# Reshaping a minibinder against a fungal oxidoreductase

A tryptophan sits in a loop of our target, a short chain oxidoreductase from leotiomyceta, just ahead of a glycine-rich stretch. Against this site we have a 68-residue minibinder with two helices.

Target: MATYLITGSSRGLGLALATRLASLPKSDVGSIFATSRRDNAKLNELVESSDRVGFVPMDVTDERSIAEAVKLVEIRLQGRGLDVLINNVGVMPATRGGIEKMDDLMETFNTNVASTHLVTKAFLPLLRKGQRKTVTNISTTLGSINMASNYKFMPVPAYKITKAALNMLTVQYAQSYADEGFTFFAVSPGWLQTDQGGSRADLTPETGAEAVVKTIQNATPAENGRFFNIHVPGWEKHDGLNQYNGSEVPW

Starting binder: SRRRRDDDDDLFEDFDDEEFLSLALEFYKKRYKISEDADDSDLGGVSLEEIEEEFEEFFMSFYNNVSE

This is the structural model for those sequences.
């Protein structure tokens, strides 16, 4: 019964991940630490409806907030370790007028890359006590240098740059902690629909979360230092921008 | 405007109309495997406005699912 922590759990994919984990058998999924800077009504509904989901306030850009979150999680674990860390927090600022107008790269790097390092570093002692020793970084095909020509229409250069950097951070942690039996890997969660019924994106958040959770549950040390697309049945050979076949995404 | 969820309509307000249309057309041709050389007026009964709406929905779905 694996213990999970998810950053950025108040909305979007993070909330869908916590919700999916809470629906799985207790033999597979134990305590679920849903973190975000602030709670909200939807996250509170999940926490109230599931005895294994707990809200933990954490600002991933604030080392003091992270340290307090580690202490709270450690208390709630009651001597158990943390099995899986899911680094999901990110921001995607748009840039108009071409790359020379990008003025938010440093701020975006702090949120999308530096924060993941700070959180991962801070939770390592609890992860060492865990059985799964797994860290999943939510990345994107938009961060693939190899695939960059496919996504010129996305005016989000700071997001693209920082997700490529997150991919390398994943590799650096994977190399540093392989001898301790850790599995660090990146996952692209697919292009998800909004609550507002936008049908033009590929997948619902629920479908994306289900596929990400399956990828994490199936991960072994063989996946250490690698970058994967999710697998969604029926989407393996989709005639569009994305094929969700579970294959490795090129860097 | 990192906290401007209530102001999502403003996300594209600063884009030049020609720039937005160009991005939307590139998205549409890529998504539906239409030649980059295709004339913008020859997209098979789909208006430029519909193309822009599809691109906006696509982008906003992706944008709205990125957690802070």
């Amino acid at each position: 019964m694996a213990t999970y922590l998810i950053t950025g759990s108040s909305r979007g994919l993070g909330l869908a991940l916590a919700t999916r984990l809470a629906s799985l058998p207790k033999s597979d999924v134990g305590s679920i630490f849903a973190t975000s800077r602030r709670d909200n009504a939807k996250l509170n509904e999940l926490v109230e409806s599931s005895d294994r989901v707990g809200f933990v306030p954490m600002d991933v850009t604030d080392e003091r907030s992270i340290a307090e979150a580690v202490k709270l999680v450690e208390i709630r674990l009651q001597g158990r370790g943390l099995d899986v860390l899911i680094n999901n927090v990110g921001v995607m600022p748009a840039t108009r007028g071409g790359i020379e107008k990008m003025d938010d790269l440093m701020e975006t790097f702090n949120t999308n890359v530096a924060s993941t390092h700070l959180v991962t570093k801070a939770f390592l002692p609890l992860l060492r006590k865990g059985q799964r020793k797994t860290v999943t970084n939510i990345s994107t095909t938009l961060g693939s240098i190899n695939m960059a020509s496919n996504y010129k229409f996305m005016p989000v250069p700071a997001y693209k740059i920082t997700k490529a950097a997150l991919n390398m951070l994943t590799v650096q942690y994977a190399q540093s902690y392989a001898d301790e039996g850790f599995t660090f890997f990146a996952v692209s969660p697919g292009w998800l629909q909004t609550d507002q019924g936008g049908s033009r994106a590929d997948l619902t958040p629920e479908t994306g979360a289900e596929a990400v959770v399956k990828t994490i549950q199936n991960a072994t040390p063989a996946e250490n230092g690698r970058f994967f697309n999710i697998h969604v049945p029926g989407w393996e050979k989709h005639d569009g921008l994305n094929q969700y076949n579970g294959s490795e995404v090129p860097w | 405007s990192r906290r401007r969820r209530d102001d999502d309509d403003d996300l594209f307000e600063d884009f030049d109309d020609e720039e937005f249309l160009s991005l939307a057309l590139e998205f549409y041709k890529k998504r539906y495997k239409i030649s980059e050389d295709a004339d913008d007026s020859d997209l098979g009964g789909v208006s430029l406005e519909e193309i822009e709406e599809e691109f906006e929905e696509f982008f906003m779905s992706f944008y709205n699912n990125v957690s802070e």

All structures and binding effects here are computed, and none has been checked at the bench. Each mutant is compared with the template, the best design so far. Changed residues always belong to the binder, and the residues they contact belong to the target.

## 1. R2K/S67D

Arg2 has no steady contact. Ser67, in the binder's tail, hydrogen-bonds to Gly8, Arg11, Asn88 and Gly90. What does R2K/S67D do to binding?

Result: Essentially nothing is predicted, so the template stays. Lys2 is equally idle, and Asp67 keeps only the Gly90 backbone bond. Serine's other bonds seem dispensable here.

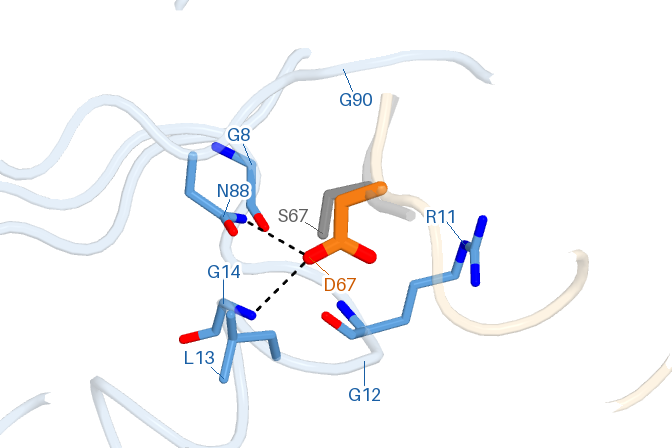
S67D near target Gly8, Arg11, Asn88 and Gly90, with the old side chain gray, the new one orange and target residues blue. These views use one predicted model apiece and draw its polar contacts as dashes; the description keeps to bonds found in a majority of the models.

## 2. F27I

Phe27, in the first helix, packs against Phe153 and Leu241. Is F27I bad news for binding?

Result: Yes, predicted binding suffers. The mutant has no reliable pose to inspect, but a shorter, branched side chain probably cannot replace the ring on this hydrophobic patch.

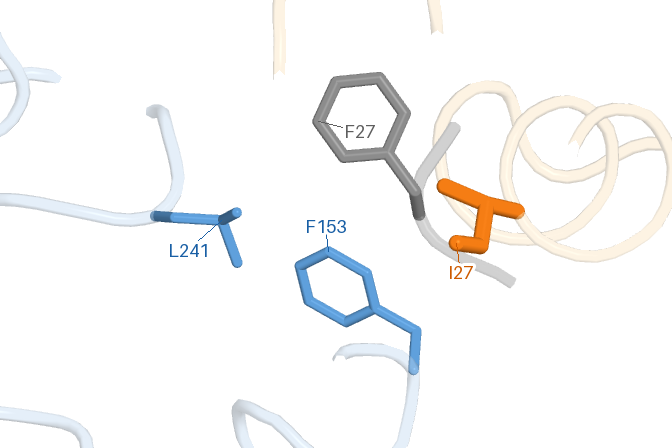
F27I with target Phe153 and Leu241.

## 3. F58V

Phe58, in the second helix, rests on Phe153, Met154 and Trp191. Does F58V bring about stronger binding?

Result: Yes, stronger binding is predicted, and this becomes the template. Val58 touches Trp191 and Arg200, while binder Glu54 loses its salt bridge to Arg200. The contacts don't explain the gain, though the ring may have been crowded.

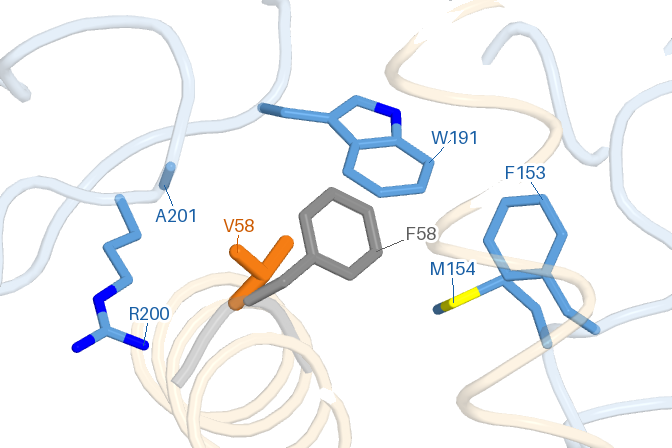
F58V with target Phe153, Met154, Trp191 and Arg200.

## 4. D14E

Asp14, in a loop, holds Arg96 through a salt bridge and a backbone hydrogen bond. Does D14E weaken the interaction?

Result: No, the modelled interaction is essentially unaffected, and Asp14 stays. Glutamate makes the same contacts, suggesting that either acid can reach the flexible arginine.

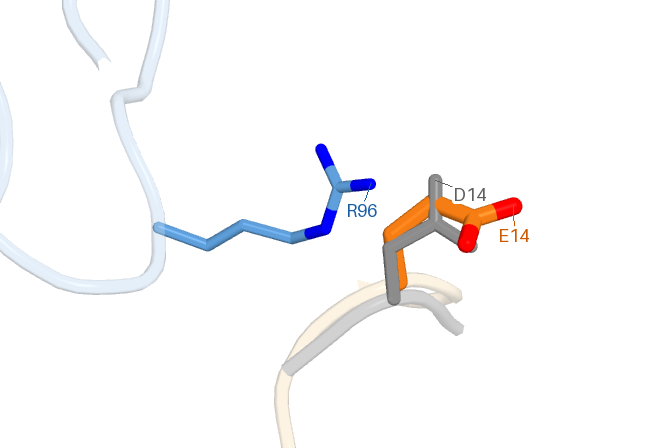
D14E beside target Arg96.

## 5. S67Q

In the current template, Ser67 hydrogen-bonds through its backbone to Arg11. How does S67Q affect binding?

Result: It impairs predicted binding. Gln67 keeps that bond and also reaches Val91 and the Met92 backbone. These additions don't account for the decline, but a long side chain may sit awkwardly here.

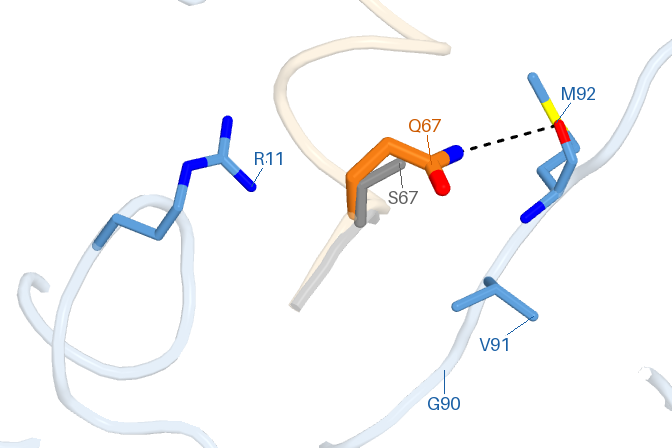
S67Q with target Arg11, Val91 and Met92.

## 6. R31I

Arg31, in the first helix, forms a salt bridge with Asp202 and a hydrogen bond to the Arg200 backbone. Does R31I spell trouble?

Result: Yes, predicted binding suffers badly, and no trustworthy pose emerges. Isoleucine's side chain offers neither charge nor hydrogen bonds, so an important polar anchor is probably gone.

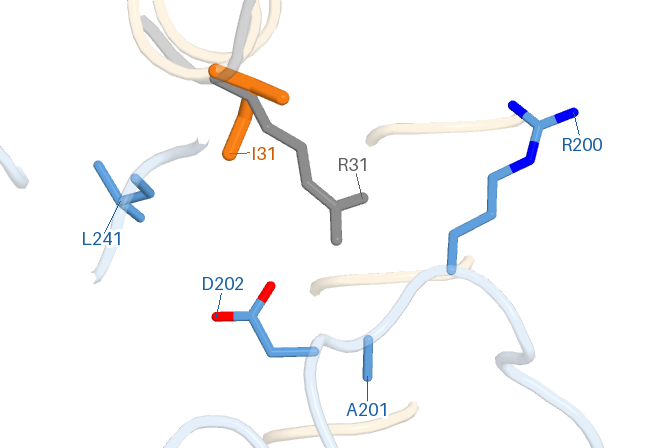
R31I with target Arg200 and Asp202.

## 7. V66L

Val66, in the tail, nestles against Gly90, Val91, Met92 and Tyr159. Does V66L strengthen binding?

Result: Yes, computed binding is stronger, giving a new template. Leu66 packs on Gly90, Val91 and Met92, and its backbone bonds to Arg11. Next door, binder Asn65 gains contact with Gly12 and Leu13. A slightly longer hydrophobic group seems to seat the tail better.

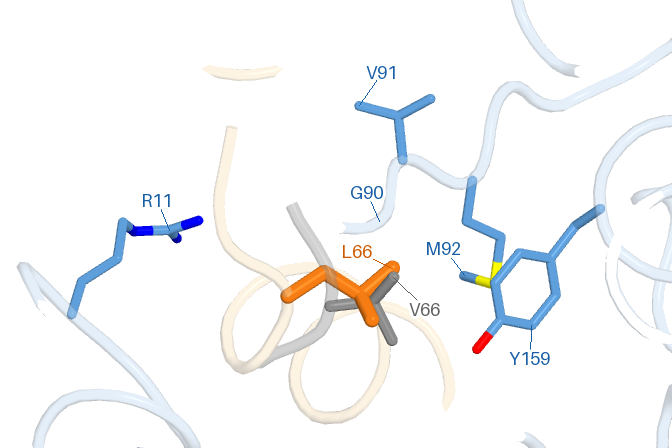
V66L with target Arg11, Gly90, Val91, Met92 and Tyr159.

## 8. L66K

Leu66 now lies against the nonpolar stretch from Gly90 to Met92. Does L66K weaken the interaction?

Result: Yes, the predicted interaction is far weaker, and Leu66 stays. The pose is too uncertain to read, but burying a charge where valine and leucine both fit is likely costly.

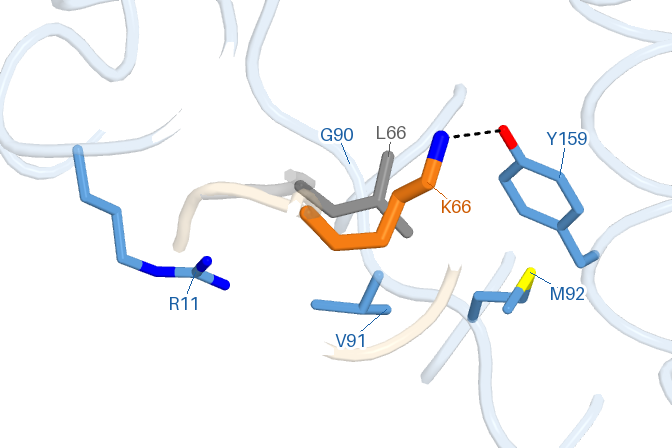
L66K with target Gly90, Val91 and Met92.

## 9. L11P/S61N/E68A

Loop residue Leu11 grazes Ala94. Ser61, in the second helix, touches Gln193 and bonds to Ser199, while terminal Glu68 forms a salt bridge with Arg37. What does L11P/S61N/E68A do to binding?

Result: It impairs modelled binding. Pro11 still only grazes Ala94, Asn61 bonds to Thr194 instead of Ser199, and Ala68 gives up the salt bridge. No single change can be blamed.

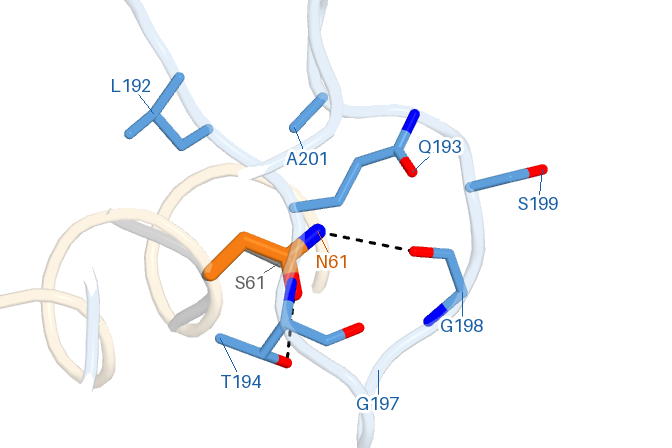
S61N with target Gln193, Thr194, Ser199 and Ala201.

## 10. F15L

Phe15, in a loop, spans Ala94, Thr95, Arg96 and Pro155. Is F15L bad news for binding?

Result: Yes, binding is expected to suffer. Leu15 reaches only Arg96, suggesting that this patch needs the breadth of a ring.

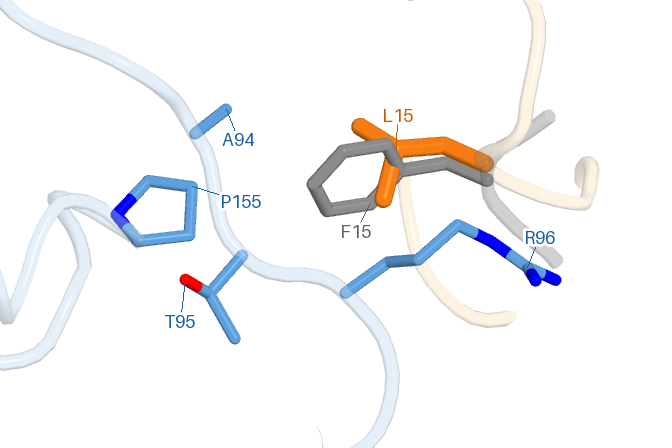
F15L with target Ala94, Thr95, Arg96 and Pro155.

## 11. E26Q/E57G/N64D

Glu26, in the first helix, packs on Lys152 and Phe153. In the second, Glu57 pairs with Arg200, and the Asn64 backbone bonds to Arg11. Does E26Q/E57G/N64D yield stronger binding?

Result: No, predicted binding weakens sharply. Gln26 only brushes its partners and Gly57 has no steady contact, while Asp64 keeps its bond and adds Thr194. Lost charge pairing and a helix loosened by glycine are plausible causes, though neither is isolated.

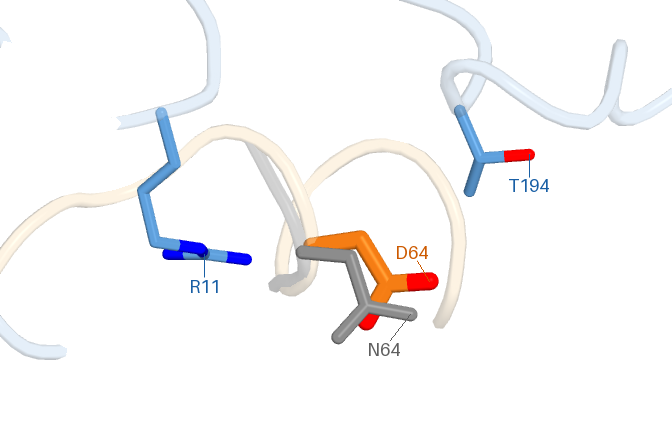
N64D with target Arg11 and Thr194.

## 12. E57Y/F59L

Glu57 has its salt bridge to Arg200, and nearby Phe59 covers Met92, Met154, Pro155 and Val156. Does E57Y/F59L weaken the interaction?

Result: Yes, it weakens the computed interaction. Tyr57 lies along the loop from Thr194 to Ala201 without a salt bridge, and Leu59 retains only Met154. Either loss could outweigh the new packing.

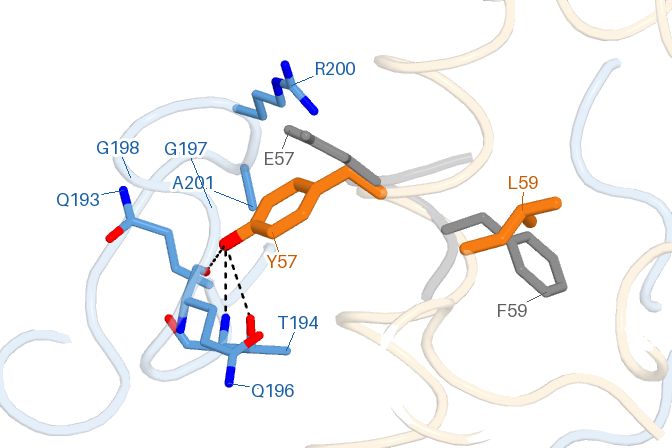
E57Y/F59L, with target Thr194, Gln196, Gly197, Arg200 and Ala201 drawn.

## 13. S67Y

Ser67 now hydrogen-bonds to the backbones of Gly8 and Gly90. How does S67Y affect binding?

Result: It impairs predicted binding. Tyr67 extends to Ser36, Arg37 and Val89, but loses the Gly8 bond, and binder Leu66 slips off Gly90. As with glutamine, bulk may unsettle the tail.

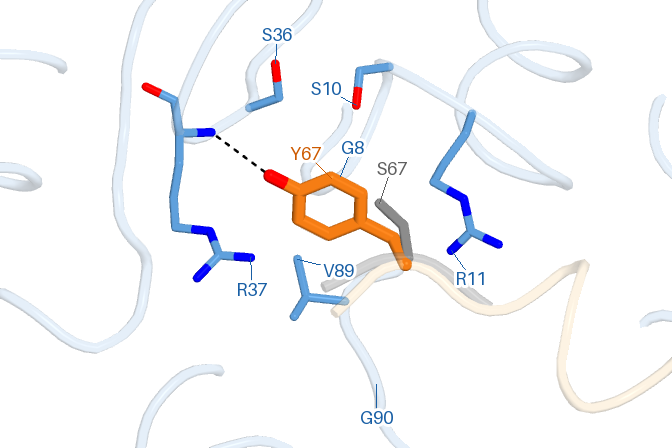
S67Y with target Gly8, Ser36, Arg37, Val89 and Gly90.

## 14. L11P/S61D

Leu11 has only its faint contact with Ala94, and Ser61 meets Gln193 and Ser199. Does L11P/S61D spell trouble?

Result: No, good news: predicted binding rises, and both changes enter the template. Pro11 remains marginal, while Asp61 bonds to both Thr194 and Ser199. A carboxylate may suit this loop's hydrogen-bond donors better than mutant 9's asparagine, although that mutant also carries E68A.

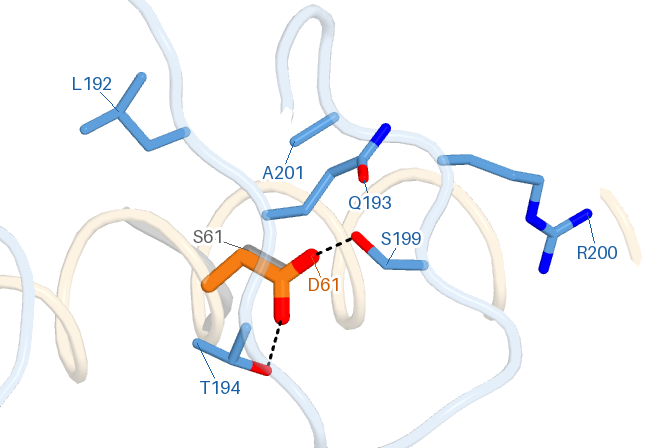
S61D with target Gln193, Thr194, Ser199 and Ala201.

## 15. F62L/S67D/E68A

Phe62, in the second helix, packs on Met92, Leu142, Tyr159 and Trp191. Ser67 bonds to Gly8 and Gly90, and Glu68 pairs with Arg37. Does F62L/S67D/E68A bring about stronger binding?

Result: Yes, stronger binding is predicted, and the template takes all three changes. Leu62 keeps Met92 and Trp191, Asp67 adds hydrogen bonds to Ser10, and Ala68 makes only glancing contacts. Binder Asp61 also gains bonds to the Arg200 and Ala201 backbones. The changes may cooperate, since S67D appears in the neutral mutant 1 and E68A in the poorer mutant 9.

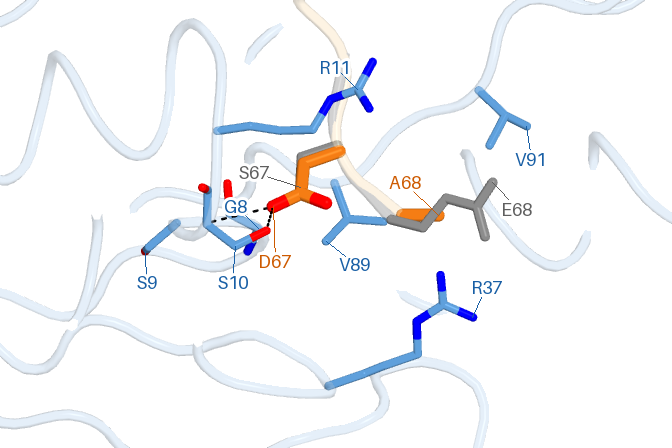
S67D/E68A with target Gly8, Ser10, Arg11, Arg37 and Val89.

## 16. E54Q/D61R

Glu54, in the second helix, forms a salt bridge with Arg200. Asp61 bonds to Thr194 and the backbone from Gly198 to Ala201. Does E54Q/D61R weaken the interaction?

Result: Yes, it greatly weakens the modelled interaction, and the template stays. Gln54 has no steady contact. Arg61 abandons the loop's hydrogen bonds and pairs with Asp202, which binder Arg31 loses. Arginine probably cannot replace an acceptor here and competes with an existing anchor, though E54Q may contribute.

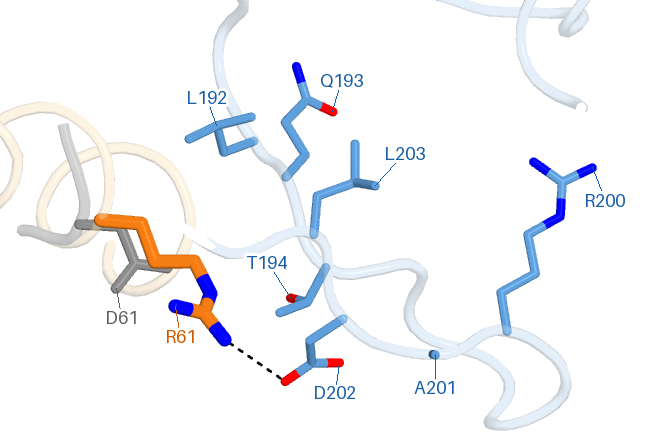
D61R with target Thr194, Arg200, Ala201 and Asp202.

## The best design

Mutant 15 is the best overall, carrying L11P/F58V/S61D/F62L/V66L/S67D/E68A relative to the start. It is predicted to bind far better than the starting binder, with a confidently modelled interface.

Final binder: SRRRRDDDDDPFEDFDDEEFLSLALEFYKKRYKISEDADDSDLGGVSLEEIEEEFEEVFMDLYNNLDA

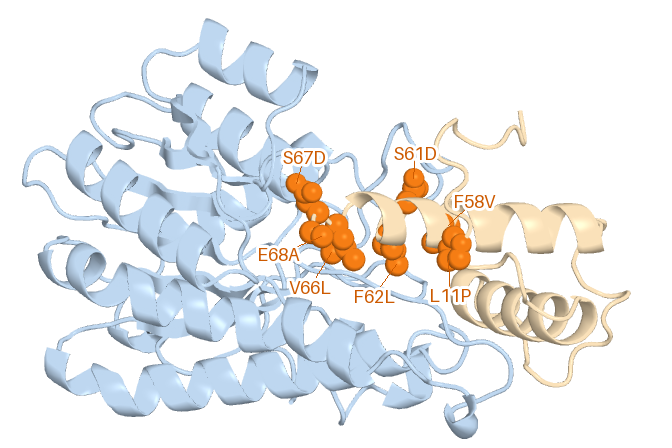
The final complex, with the target pale blue, the binder pale orange and side chains that differ from the start as orange spheres.

## What this target wants

The predictions favor aromatic rings at binder position 15, against target Ala94 to Arg96 and Pro155, and at 27, against target Phe153 and Leu241. Binder Phe59 is probably worth keeping too. Near the target's Trp191, smaller hydrophobic groups do well: valine at 58 and, on less direct evidence, leucine at 62. Position 66 prefers leucine against target Val91 and Met92.

On the polar side, the models favor binder Arg31 facing target Asp202, and aspartate at 61 in the target's loop from Thr194 to Ala201. Glutamates at 54 and 57 pair with target Arg200, though neither is tested alone. Position 67 suits a short polar residue, serine or aspartate, beside the target's Gly8 to Arg11 loop.

The predictions argue against shrinking the rings at 15 and 27, a hydrophobic replacement at 31, lysine at 66, long or bulky side chains at 67, and probably arginine at 61.